Researcher: The target is the ferredoxin subunit of a non-heme iron oxygenase from Planctomycetota.

Target sequence: MSIRVRLASAHEIPVGTGREFVAGDRIVALFHTADGWHALDGICSHAGGPLAQGRVEDGVVTCPWHGWQYRLETGHHCLNSRIQQSCFTVEVVGDDLFVTID

Starting antibody Fv, numbered sequentially along each chain: VH: EVKLEESGGGLVQPGGSMKLSCVASRFNSELPLMNWVRQSPEKGLEWVAQIRIEPVHDATHYAESVKGRFTISRDDSKSSVYLQMNNLRAEDTGIYYCTGKILFNWGQGTLVTVSA VL: DIVMTQAAPSVPVTPGESVSISCRSSKSLLKFGGTNMLYWFLQRPGQSPQLLIYRVSKRLSGVPDRFSGSGSGTAFTLRISRVEAEDVGVYYCMQSGDERLTFGAGTKLELK

Structure prediction before any mutation:
Amino acid sequence: MSIRVRLASAHEIPVGTGREFVAGDRIVALFHTADGWHALDGICSHAGGPLAQGRVEDGVVTCPWHGWQYRLETGHHCLNSRIQQSCFTVEVVGDDLFVTID
Amino acid sequence: EVKLEESGGGLVQPGGSMKLSCVASRFNSELPLMNWVRQSPEKGLEWVAQIRIEPVHDATHYAESVKGRFTISRDDSKSSVYLQMNNLRAEDTGIYYCTGKILFNWGQGTLVTVSA
Amino acid sequence: DIVMTQAAPSVPVTPGESVSISCRSSKSLLKFGGTNMLYWFLQRPGQSPQLLIYRVSKRLSGVPDRFSGSGSGTAFTLRISRVEAEDVGVYYCMQSGDERLTFGAGTKLELK
């Protein structure tokens, strides 16, 4: 059953940054890039590191703990596509950001 | 929603062996890191073992109290994680839970009783 | 292993009172980026443990705002304002390092 959760106002999250949210029973990492918004499971699949605090460059986020890298559009680990962070749909309505949790 | 169901517990004598199973109702990329945690009246909650998805070179980790006696394994095609327990001791008695990453999801637990 | 200490094994409380539950770690839980890897769980009678507070202070969905977590480094506190009967249970703190997770011994919240 899907739920739709408001995360924040879009102006609160500068381009090039990420922010962590509790949404339902999930931790969501929301990233603001030059080409839009991306939301991933915020808990890194390696050791549970805080993916929202990762460096974002060229559509890729690097976890700050052990350097695992994920593509923001798909959630796939850059070196092993069998590993994938869940992606969530982001909607912008006016200045409000929403995510849908399945 | 993710549901975890443990099975395989029961009564066993000291020195015996037992294998626990955990089945995830939706074993997907959201559960690449699985744990066993046990609970006893004397020690409370105690993390036992963790298994990570490949290609992590060092994919399994164990509490010192169980090293060499317990083996965690996974079968992703069956959405399952296992805990093989050998040379069981009285202090291994407890409820064994299967959990996901950062212990967000917990099963109902399966009771292991090690008694002569 | 990092030792997690909850000094009080139980805390009796009258409904409506506020209480604090303490947790200390033998090493700093502060990681790169300013994040402390400290979590609070509640186990109600007859139930599995459930995650209550994520990384010191973030309440999971459905957790009332009368629960608040604070602290940094090696000392952490869970505060419960205006305790209700449904809050009865055992509260555990837990640290999440790289490989080995450890829990405190638990603090039982009891109604007088």
């Amino acid at each position: 059953m899907s739920i739709r959760v408001r995360l924040a106002s879009a102006h609160e999250i500068p381009v090039g940054t990420g922010r962590e949210f509790v949404a339902g029973d999930r931790i969501v990492a929301l990233f603001h890039t030059a080409d839009g918004w991306h939301a991933l499971d915020g808990i890194c699949s390696h050791a549970g590191g805080p993916l929202a605090q990762g460096r974002v460059e060229d559509g890729v986020v690097t976890c700050p703990w052990h350097g695992w890298q994920y593509r923001l559009e798909t959630g796939h680990h850059c070196l092993n596509s069998r590993i994938q962070q869940s992606c969530f749909t982001v909607e912008v309505v006016g200045d409000d950001l929403f995510v849908t949790i399945d | 929603e993710v549901k975890l169901e443990e099975s395989g517990g029961g009564l066993v004598q000291p020195g015996g062996s037992m294998k626990l199973s955990c089945v995830a109702s939706r074993f997907n990329s959201e559960l690449p890191l699985m744990n066993w945690v046990r609970q006893s009246p004397e020690k409370g909650l105690e993390w036992v073992a963790q298994i990570r998805i490949e290609p992590v070179h060092d994919a399994t980790h164990y509490a010192e109290s169980v090293k060499g006696r317990f083996t965690i394994s996974r079968d992703d095609s069956k959405s399952s994680v296992y805990l093989q327990m050998n040379n069981l001791r009285a202090e291994d008695t407890g409820i064994y839970y299967c959990t996901g990453k950062i212990l967000f999801n917990w099963g109902q637990g399966t009771l292991v009783t090690v008694s002569a | 292993d990092i030792v997690m200490t909850q000094a009080a094994p139980s805390v009796p409380v009258t409904p409506g009172e506020s209480v604090s539950i303490s947790c200390r770690s033998s090493k700093s839980l502060l990681k790169f980026g300013g994040t402390n890897m400290l979590y609070w769980f509640l186990q109600r009678p007859g139930q599995s443990p459930q995650l209550l507070i994520y990384r010191v202070s973030k309440r999971l969905s459905g957790v009332p705002d009368r629960f608040s977590g604070s602290g940094s480094g090696t000392a952490f506190t869970l505060r419960i304002s205006r305790v209700e009967a449904e809050d009865v249970g055992v509260y555990y703190c837990m640290q999440s390092g790289d490989e080995r997770l450890t829990f405190g011994a638990g603090t039982k919240l009891e109604l007088k």

Modeller: Every structure and outcome here is a computed prediction, with no laboratory measurement behind it.

Researcher: The first design changes VH Arg52 to Thr, VH Phe104 to Arg, VL Lys31 to Gln and VL Phe32 to Ile. On the target, these residues respectively hydrogen-bond to His46, lie against Asp25, Arg26, Ile27 and Ile43, touch Trp65, and touch Pro64. How does it fare?

Modeller: It ranks worse, so the start remains the template. No reliable pose emerges to explain why, though burying arginine beside the target's isoleucines could be costly.

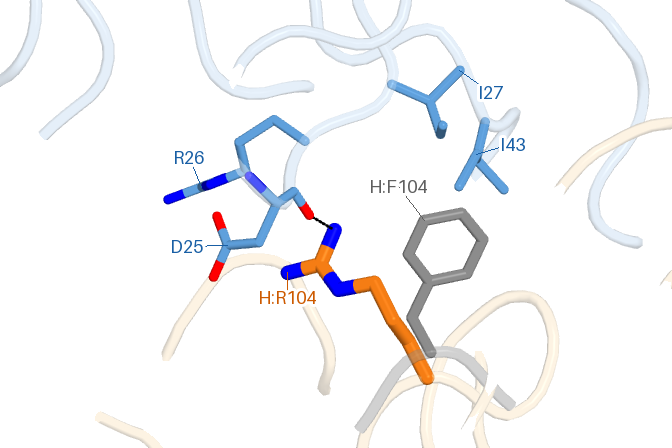
VH Phe104 to Arg near target Asp25, Arg26, Ile27 and Ile43, with the old side chain gray, the new one orange and target residues blue. Throughout, dashed lines are the polar contacts of just the one model drawn; a bond that most other predictions lack is treated as absent in the text.

Researcher: What about VH Glu30 to Asp, VH Pro55 to Ile and VL Leu60 to Phe? The glutamate bonds with target Arg26 and Ser86, the proline meets target Asn80 and Ile83, and the leucine grazes target Val22.

Modeller: The calculation favors this, and it becomes the template. VH Asp30 only brushes target Gln84, VH Ile55 keeps target Ile83, and VL Phe60 reaches target Asp25. Nearby, VL Tyr54 gains target Val22, and VL Ser61 bonds to the backbone of target Gly24. Better packing may outweigh the lost polar contacts, but no single mutation can take the credit.

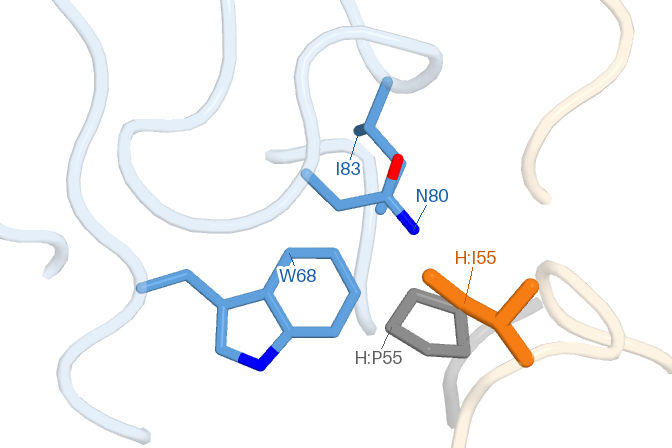
VH Pro55 to Ile, with target Trp68, Asn80 and Ile83.

Researcher: And VH Ile53 to Pro alone? The isoleucine rests on target Ile83.

Modeller: Predicted binding is reduced. Proline leaves target Ile83 and just skims target Ser45, which VH Pro32 loses. It probably lacks the reach for that hydrophobic contact and may distort the loop.

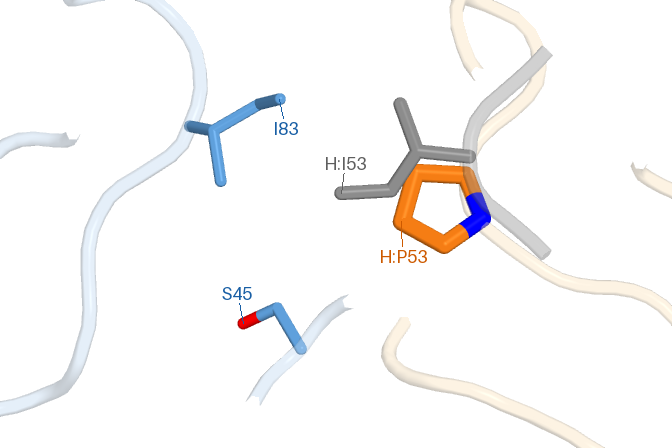
VH Ile53 to Pro, with target Ser45 and Ile83.

Researcher: In VL, take Tyr54 to Gln, Lys58 to Arg, Phe60 to Tyr and Ser61 to Asn. In that order, they contact target Val22 and Ile27, Glu20 by a salt bridge, Asp25, and the Gly24 backbone.

Modeller: That ranks far worse, with no trustworthy placement. Losing the VL Tyr54 ring from a nonpolar patch is a plausible cause, although its neighbours change too.

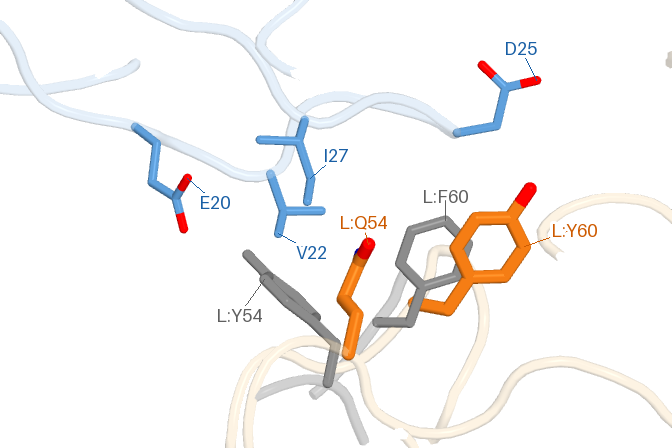
VL Tyr54 to Gln and Phe60 to Tyr, with target Glu20, Val22, Asp25 and Ile27.

Researcher: Consider VH Ser29 to Ile, Val56 to Ala and Phe104 to Tyr. The serine grazes target Ser86, the valine touches target His46 and Trp68, and the phenylalanine covers target Ile27 and Ile43.

Modeller: Predicted binding is essentially unchanged, and the template stays. VH Ile29 still grazes the same serine, VH Ala56 has no lasting contact, and VH Tyr104 only skirts target Asp25, Arg26 and Asp41. VH Lys101 regains a bond to the target Ile43 backbone. Either the lost packing is dispensable or the changes offset each other.

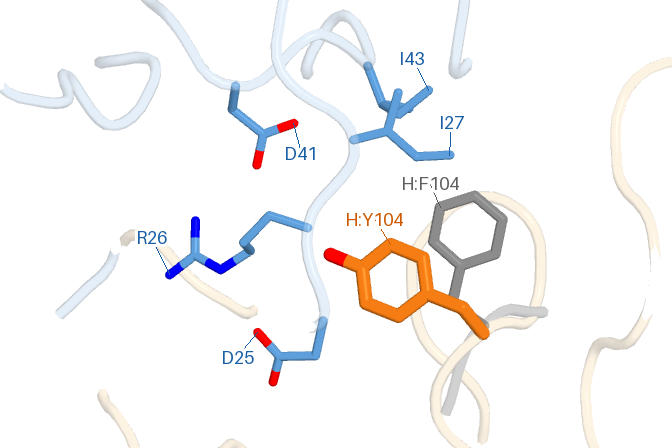
VH Phe104 to Tyr, with target Asp25, Arg26, Ile27, Asp41 and Ile43.

Researcher: What does VH Arg52 to Gln do by itself? The arginine now lies against target His46 and Ala47.

Modeller: It is disfavored. Glutamine keeps target His46 but loses Ala47, suggesting that arginine's length or charge matters along this loop.

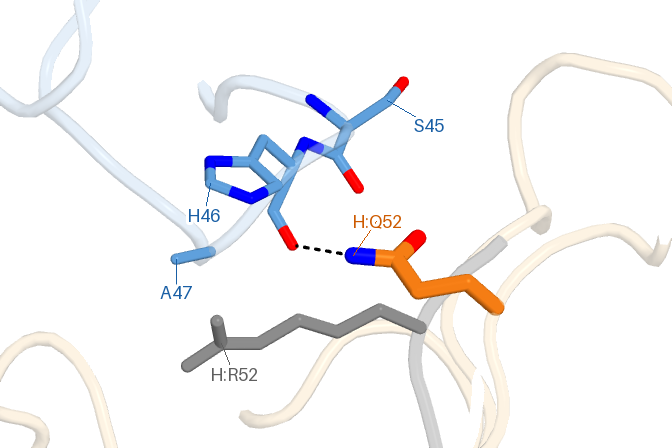
VH Arg52 to Gln, with target Ser45, His46 and Ala47.

Researcher: Another design has VH Asp30 to Ala, VH Ile53 to Thr, VH Ile55 to Arg and VL Ser61 to Ala. The aspartate brushes target Gln84, both isoleucines meet target Ile83, and the serine bonds to target Gly24.

Modeller: It ranks lower. VH Ala30 loses contact, VH Thr53 shifts to target Trp68, VH Arg55 touches target Asn80 and Ile83, and VL Ala61 cannot make the side-chain hydrogen bond. Losing that bond, or making the surroundings of target Ile83 more polar, could be responsible.

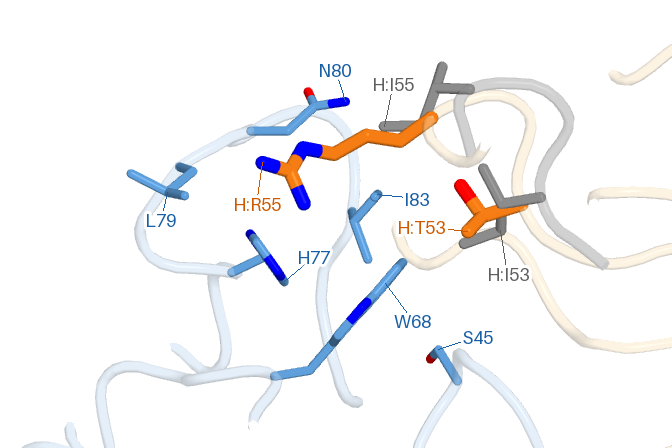
VH Ile55 to Arg and Ile53 to Thr, with target Trp68, Asn80 and Ile83.

Researcher: How about VH Leu33 to Glu, VH His57 to Gly, VH Ile102 to Ala and VL Asp98 to Glu? The leucine sits on target Ala47, the isoleucine lightly touches target Ile43, and the others have no stable partner.

Modeller: The calculation disfavors it. VH Gly57 grazes target Arg82, the other new residues make no consistent contact, and VH Val56 loses target Trp68. The likely cost is nonpolar contact given up with little in return.

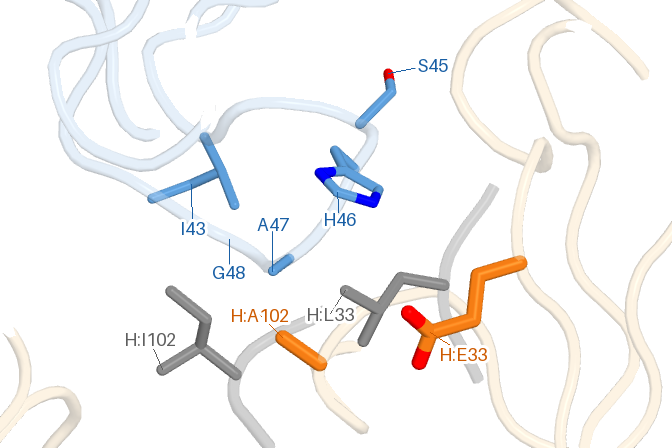
VH Leu33 to Glu and Ile102 to Ala, with target Ile43, His46 and Ala47.

Researcher: Suppose we combine VH Arg52 to Asn, VH Lys101 to Arg and VL Phe32 to Met. The arginine touches target His46 and Ala47, the lysine pairs with target Asp41 and lies on Ile43, and the phenylalanine meets target Pro64.

Modeller: This ranks worse. VH Asn52 bonds to the backbone of target Ser45 and His46, while VL Met32 skims target Gln53 and Pro64. VH Arg101 keeps the salt bridge but approaches target Arg26. Charge repulsion may contribute, though replacing VH Arg52 is already costly on its own.

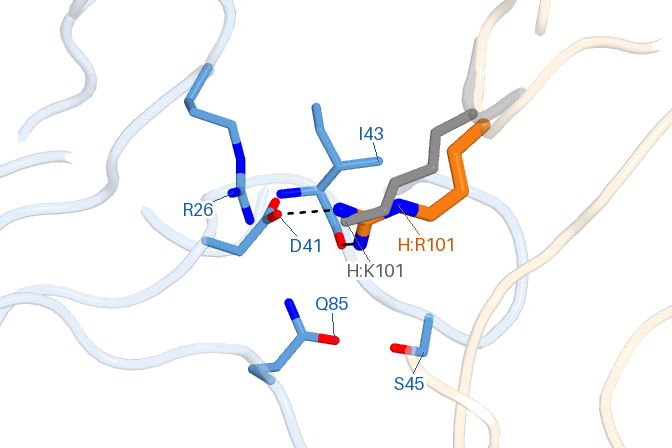
VH Lys101 to Arg, with target Arg26, Asp41 and Ile43.

Researcher: Take VH Asp30 to Asn, VH Pro32 to Val, VL Arg55 to Lys and VL Phe60 to Val. Their respective target partners are Gln84, faintly, Ser45, Glu20 through a salt bridge, and Asp25.

Modeller: Predicted binding falls. VH Asn30 grazes target Asp25, and VH Val32 and VL Lys55 keep their partners. VL Val60, however, merely brushes target Val22, and VL Ser61 loses its hydrogen bond. The larger ring may help seat this VL loop.

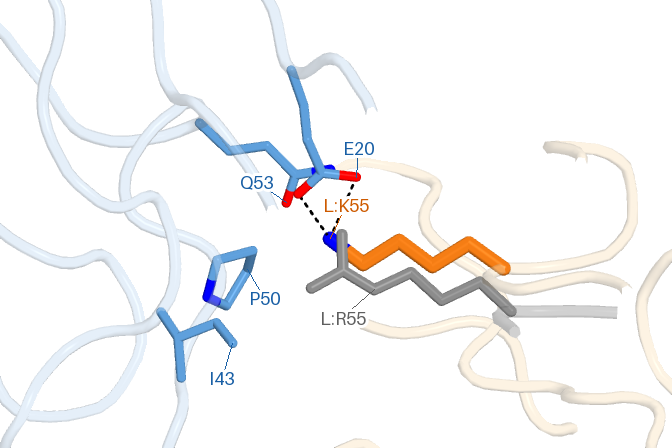
VL Arg55 to Lys, with target Glu20, Pro50 and Gln53.

Researcher: What of VH Ile102 to Val, VL Tyr54 to Asn and VL Ser61 to Asp? The isoleucine grazes target Ile43, the tyrosine covers target Val22 and Ile27, and the serine bonds to target Gly24.

Modeller: It ranks far lower, and no dependable pose is found. Both designs with such a large drop replace VL Tyr54 and Ser61, which points to that pair without separating them. An amide would cover the nonpolar patch poorly, and aspartate would bring negative charge near target Asp25.

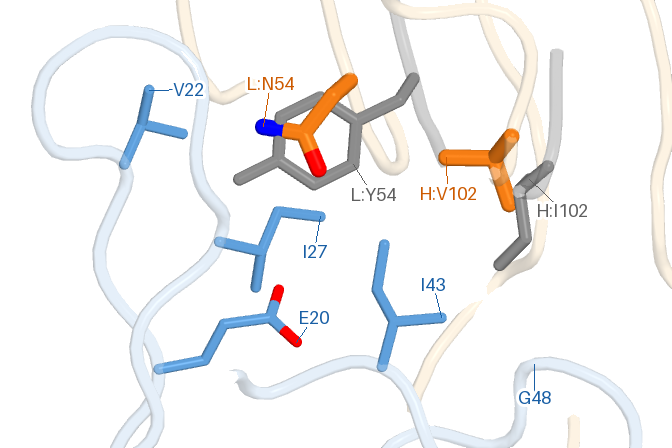
VL Tyr54 to Asn and VH Ile102 to Val, with target Val22, Ile27 and Ile43.

Researcher: And VL Glu99 to Ser? The glutamate makes only glancing contact with target His66.

Modeller: The ranking is about level, so the template is kept. Serine has no persistent contact, and the position seems peripheral.

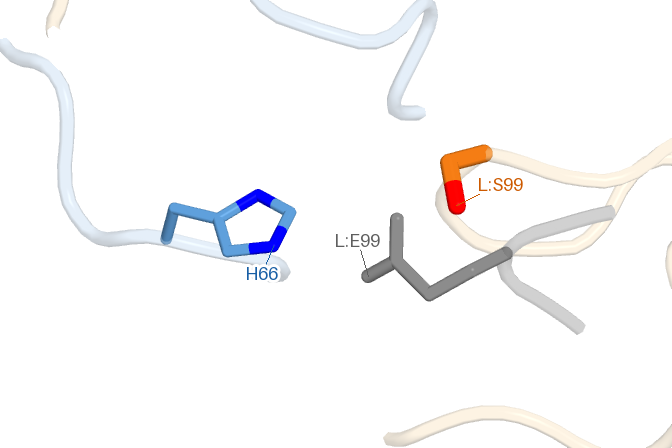
VL Glu99 to Ser, with target His66.

Researcher: What happens with VL Phe32 to Pro? The phenylalanine rests against target Pro64.

Modeller: It ranks higher and becomes the template. Proline touches target Pro64 and Trp65 only lightly, so contacts don't explain the gain. Its ring may hold the loop in a useful shape.

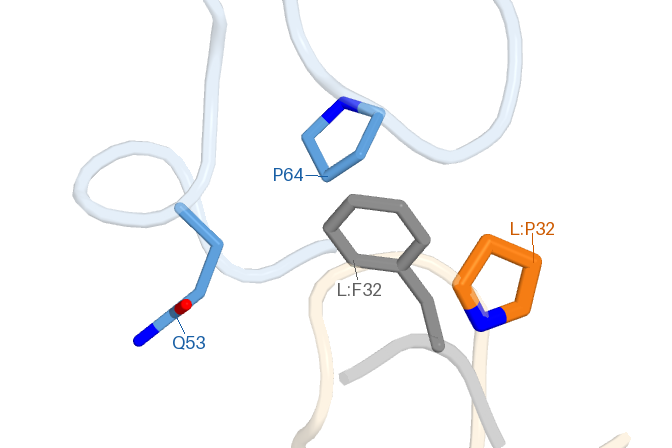
VL Phe32 to Pro, with target Gln53 and Pro64.

Researcher: On that template, take VH Arg52 to Gln with VL Arg59 to Lys. The first touches target Ala47, and the second grazes target Val22.

Modeller: This is disfavored. VL Lys59 keeps its faint contact, and VH Gln52 bonds to the backbone of target Ser45 and His46. Given glutamine's earlier result, those bonds apparently cannot make up for the arginine.

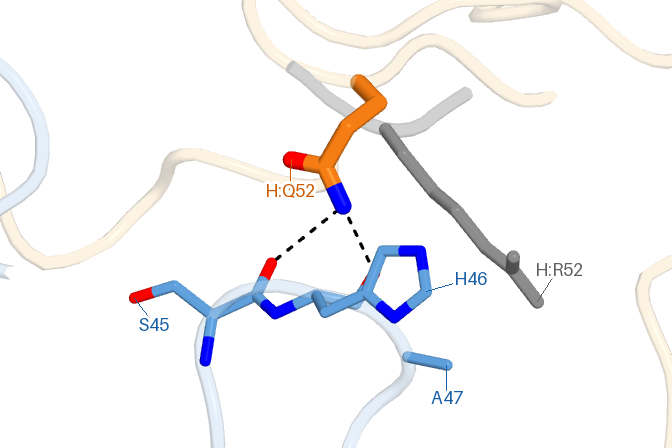
VH Arg52 to Gln, with target Ser45, His46 and Ala47.

Researcher: How about VH Ile53 to Leu and VH Phe104 to Ile? The isoleucine contacts target Trp68 and Ile83, and the phenylalanine target Ile27 and Ile43.

Modeller: Predicted binding is improved, making this the template. VH Leu53 keeps only target Ile83, and VH Ile104 only target Ile27. Added contact cannot be the reason, but both stay hydrophobic, and one or both may fit with less strain.

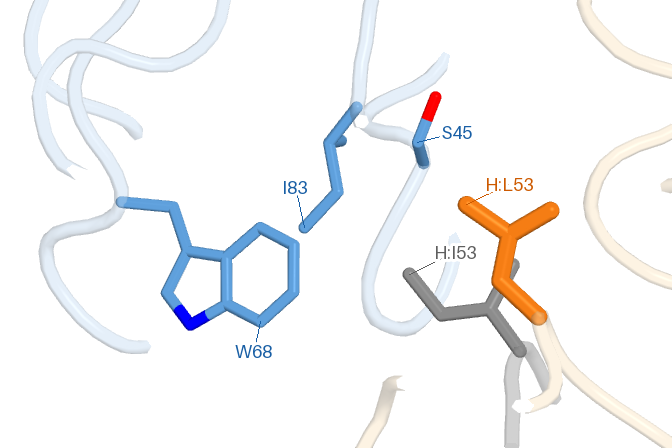
VH Ile53 to Leu, with target Ser45, Trp68 and Ile83.

Researcher: Consider VH Pro32 to Asn, VH Asp58 to Val, VL Gly33 to Leu and VL Glu99 to Asp. The proline lies on target Ser45, the glycine skims target Gln53 and Pro64, and neither acid has a regular partner.

Modeller: It ranks better and is carried forward. VH Asn32 hydrogen-bonds to target Ser45 and the Gln84 backbone, and VL Leu33 settles against target Gln53 and Pro64. VH Val58 grazes target Arg82, while VL Asp99 stays free. VH Arg52 regains target His46, though it and VH Leu33 leave Ala47. The new bonds and packing plausibly help, but their shares are unknown.

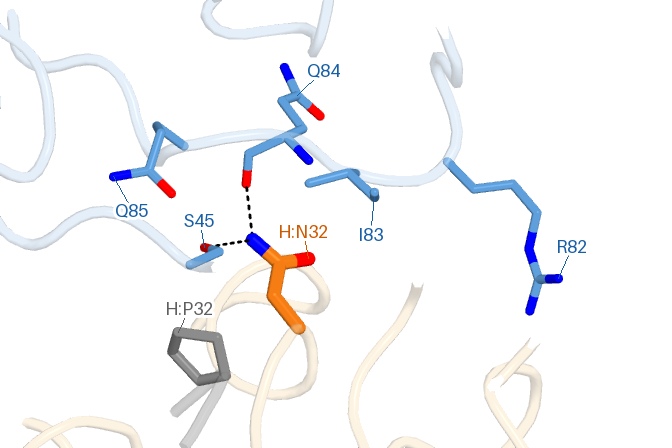
VH Pro32 to Asn, with target Ser45, Ile83 and Gln84.

Researcher: Which design is best overall?

Modeller: That one, which ranks far above the start and has a confidently predicted interface. It carries Asp30, Asn32, Leu53, Ile55, Val58 and Ile104 in VH, and Pro32, Leu33, Phe60 and Asp99 in VL.

Its sequence is: VH: EVKLEESGGGLVQPGGSMKLSCVASRFNSDLNLMNWVRQSPEKGLEWVAQIRLEIVHVATHYAESVKGRFTISRDDSKSSVYLQMNNLRAEDTGIYYCTGKILINWGQGTLVTVSA VL: DIVMTQAAPSVPVTPGESVSISCRSSKSLLKPLGTNMLYWFLQRPGQSPQLLIYRVSKRFSGVPDRFSGSGSGTAFTLRISRVEAEDVGVYYCMQSGDDRLTFGAGTKLELK

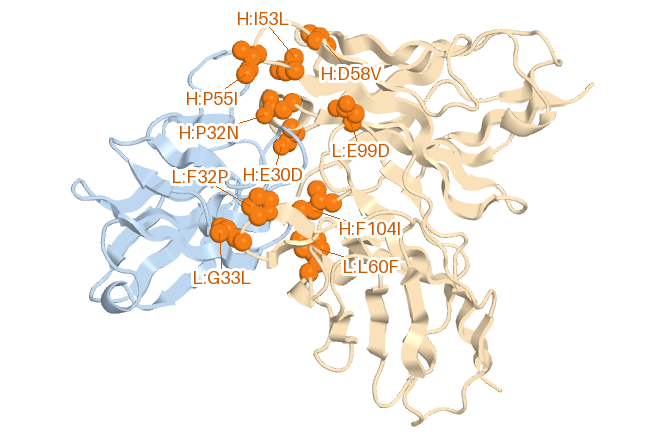
The whole final complex, with the target pale blue, the binder pale orange and side chains that differ from the start as orange spheres.

Researcher: So what does this target want from a binder?

Modeller: The predictions favor aromatic VL Tyr54 and Phe60 over target Val22 and Ile27, with small, polar VL Ser61 bonding to the Gly24 backbone. They favor aliphatic VH Ile104 beside target Ile27, and VH Leu53 and Ile55 along the target loop from His77 to Ile83. VL Pro32 and Leu33 suit the surface around target Pro64.

Among polar contacts, the best design pairs VH Lys101 with target Asp41, VL Arg55 with target Glu20, VH Arg52 with target His46, and VH Asn32 with target Ser45 and Gln84.

The best-isolated lessons are to keep arginine at VH 52, use proline at VL 32 and avoid it at VH 53. Evidence from combined mutations also argues against shrinking VL Phe60 or putting arginine at VH 101 or 104, and most strongly against replacing VL Tyr54 and Ser61 together.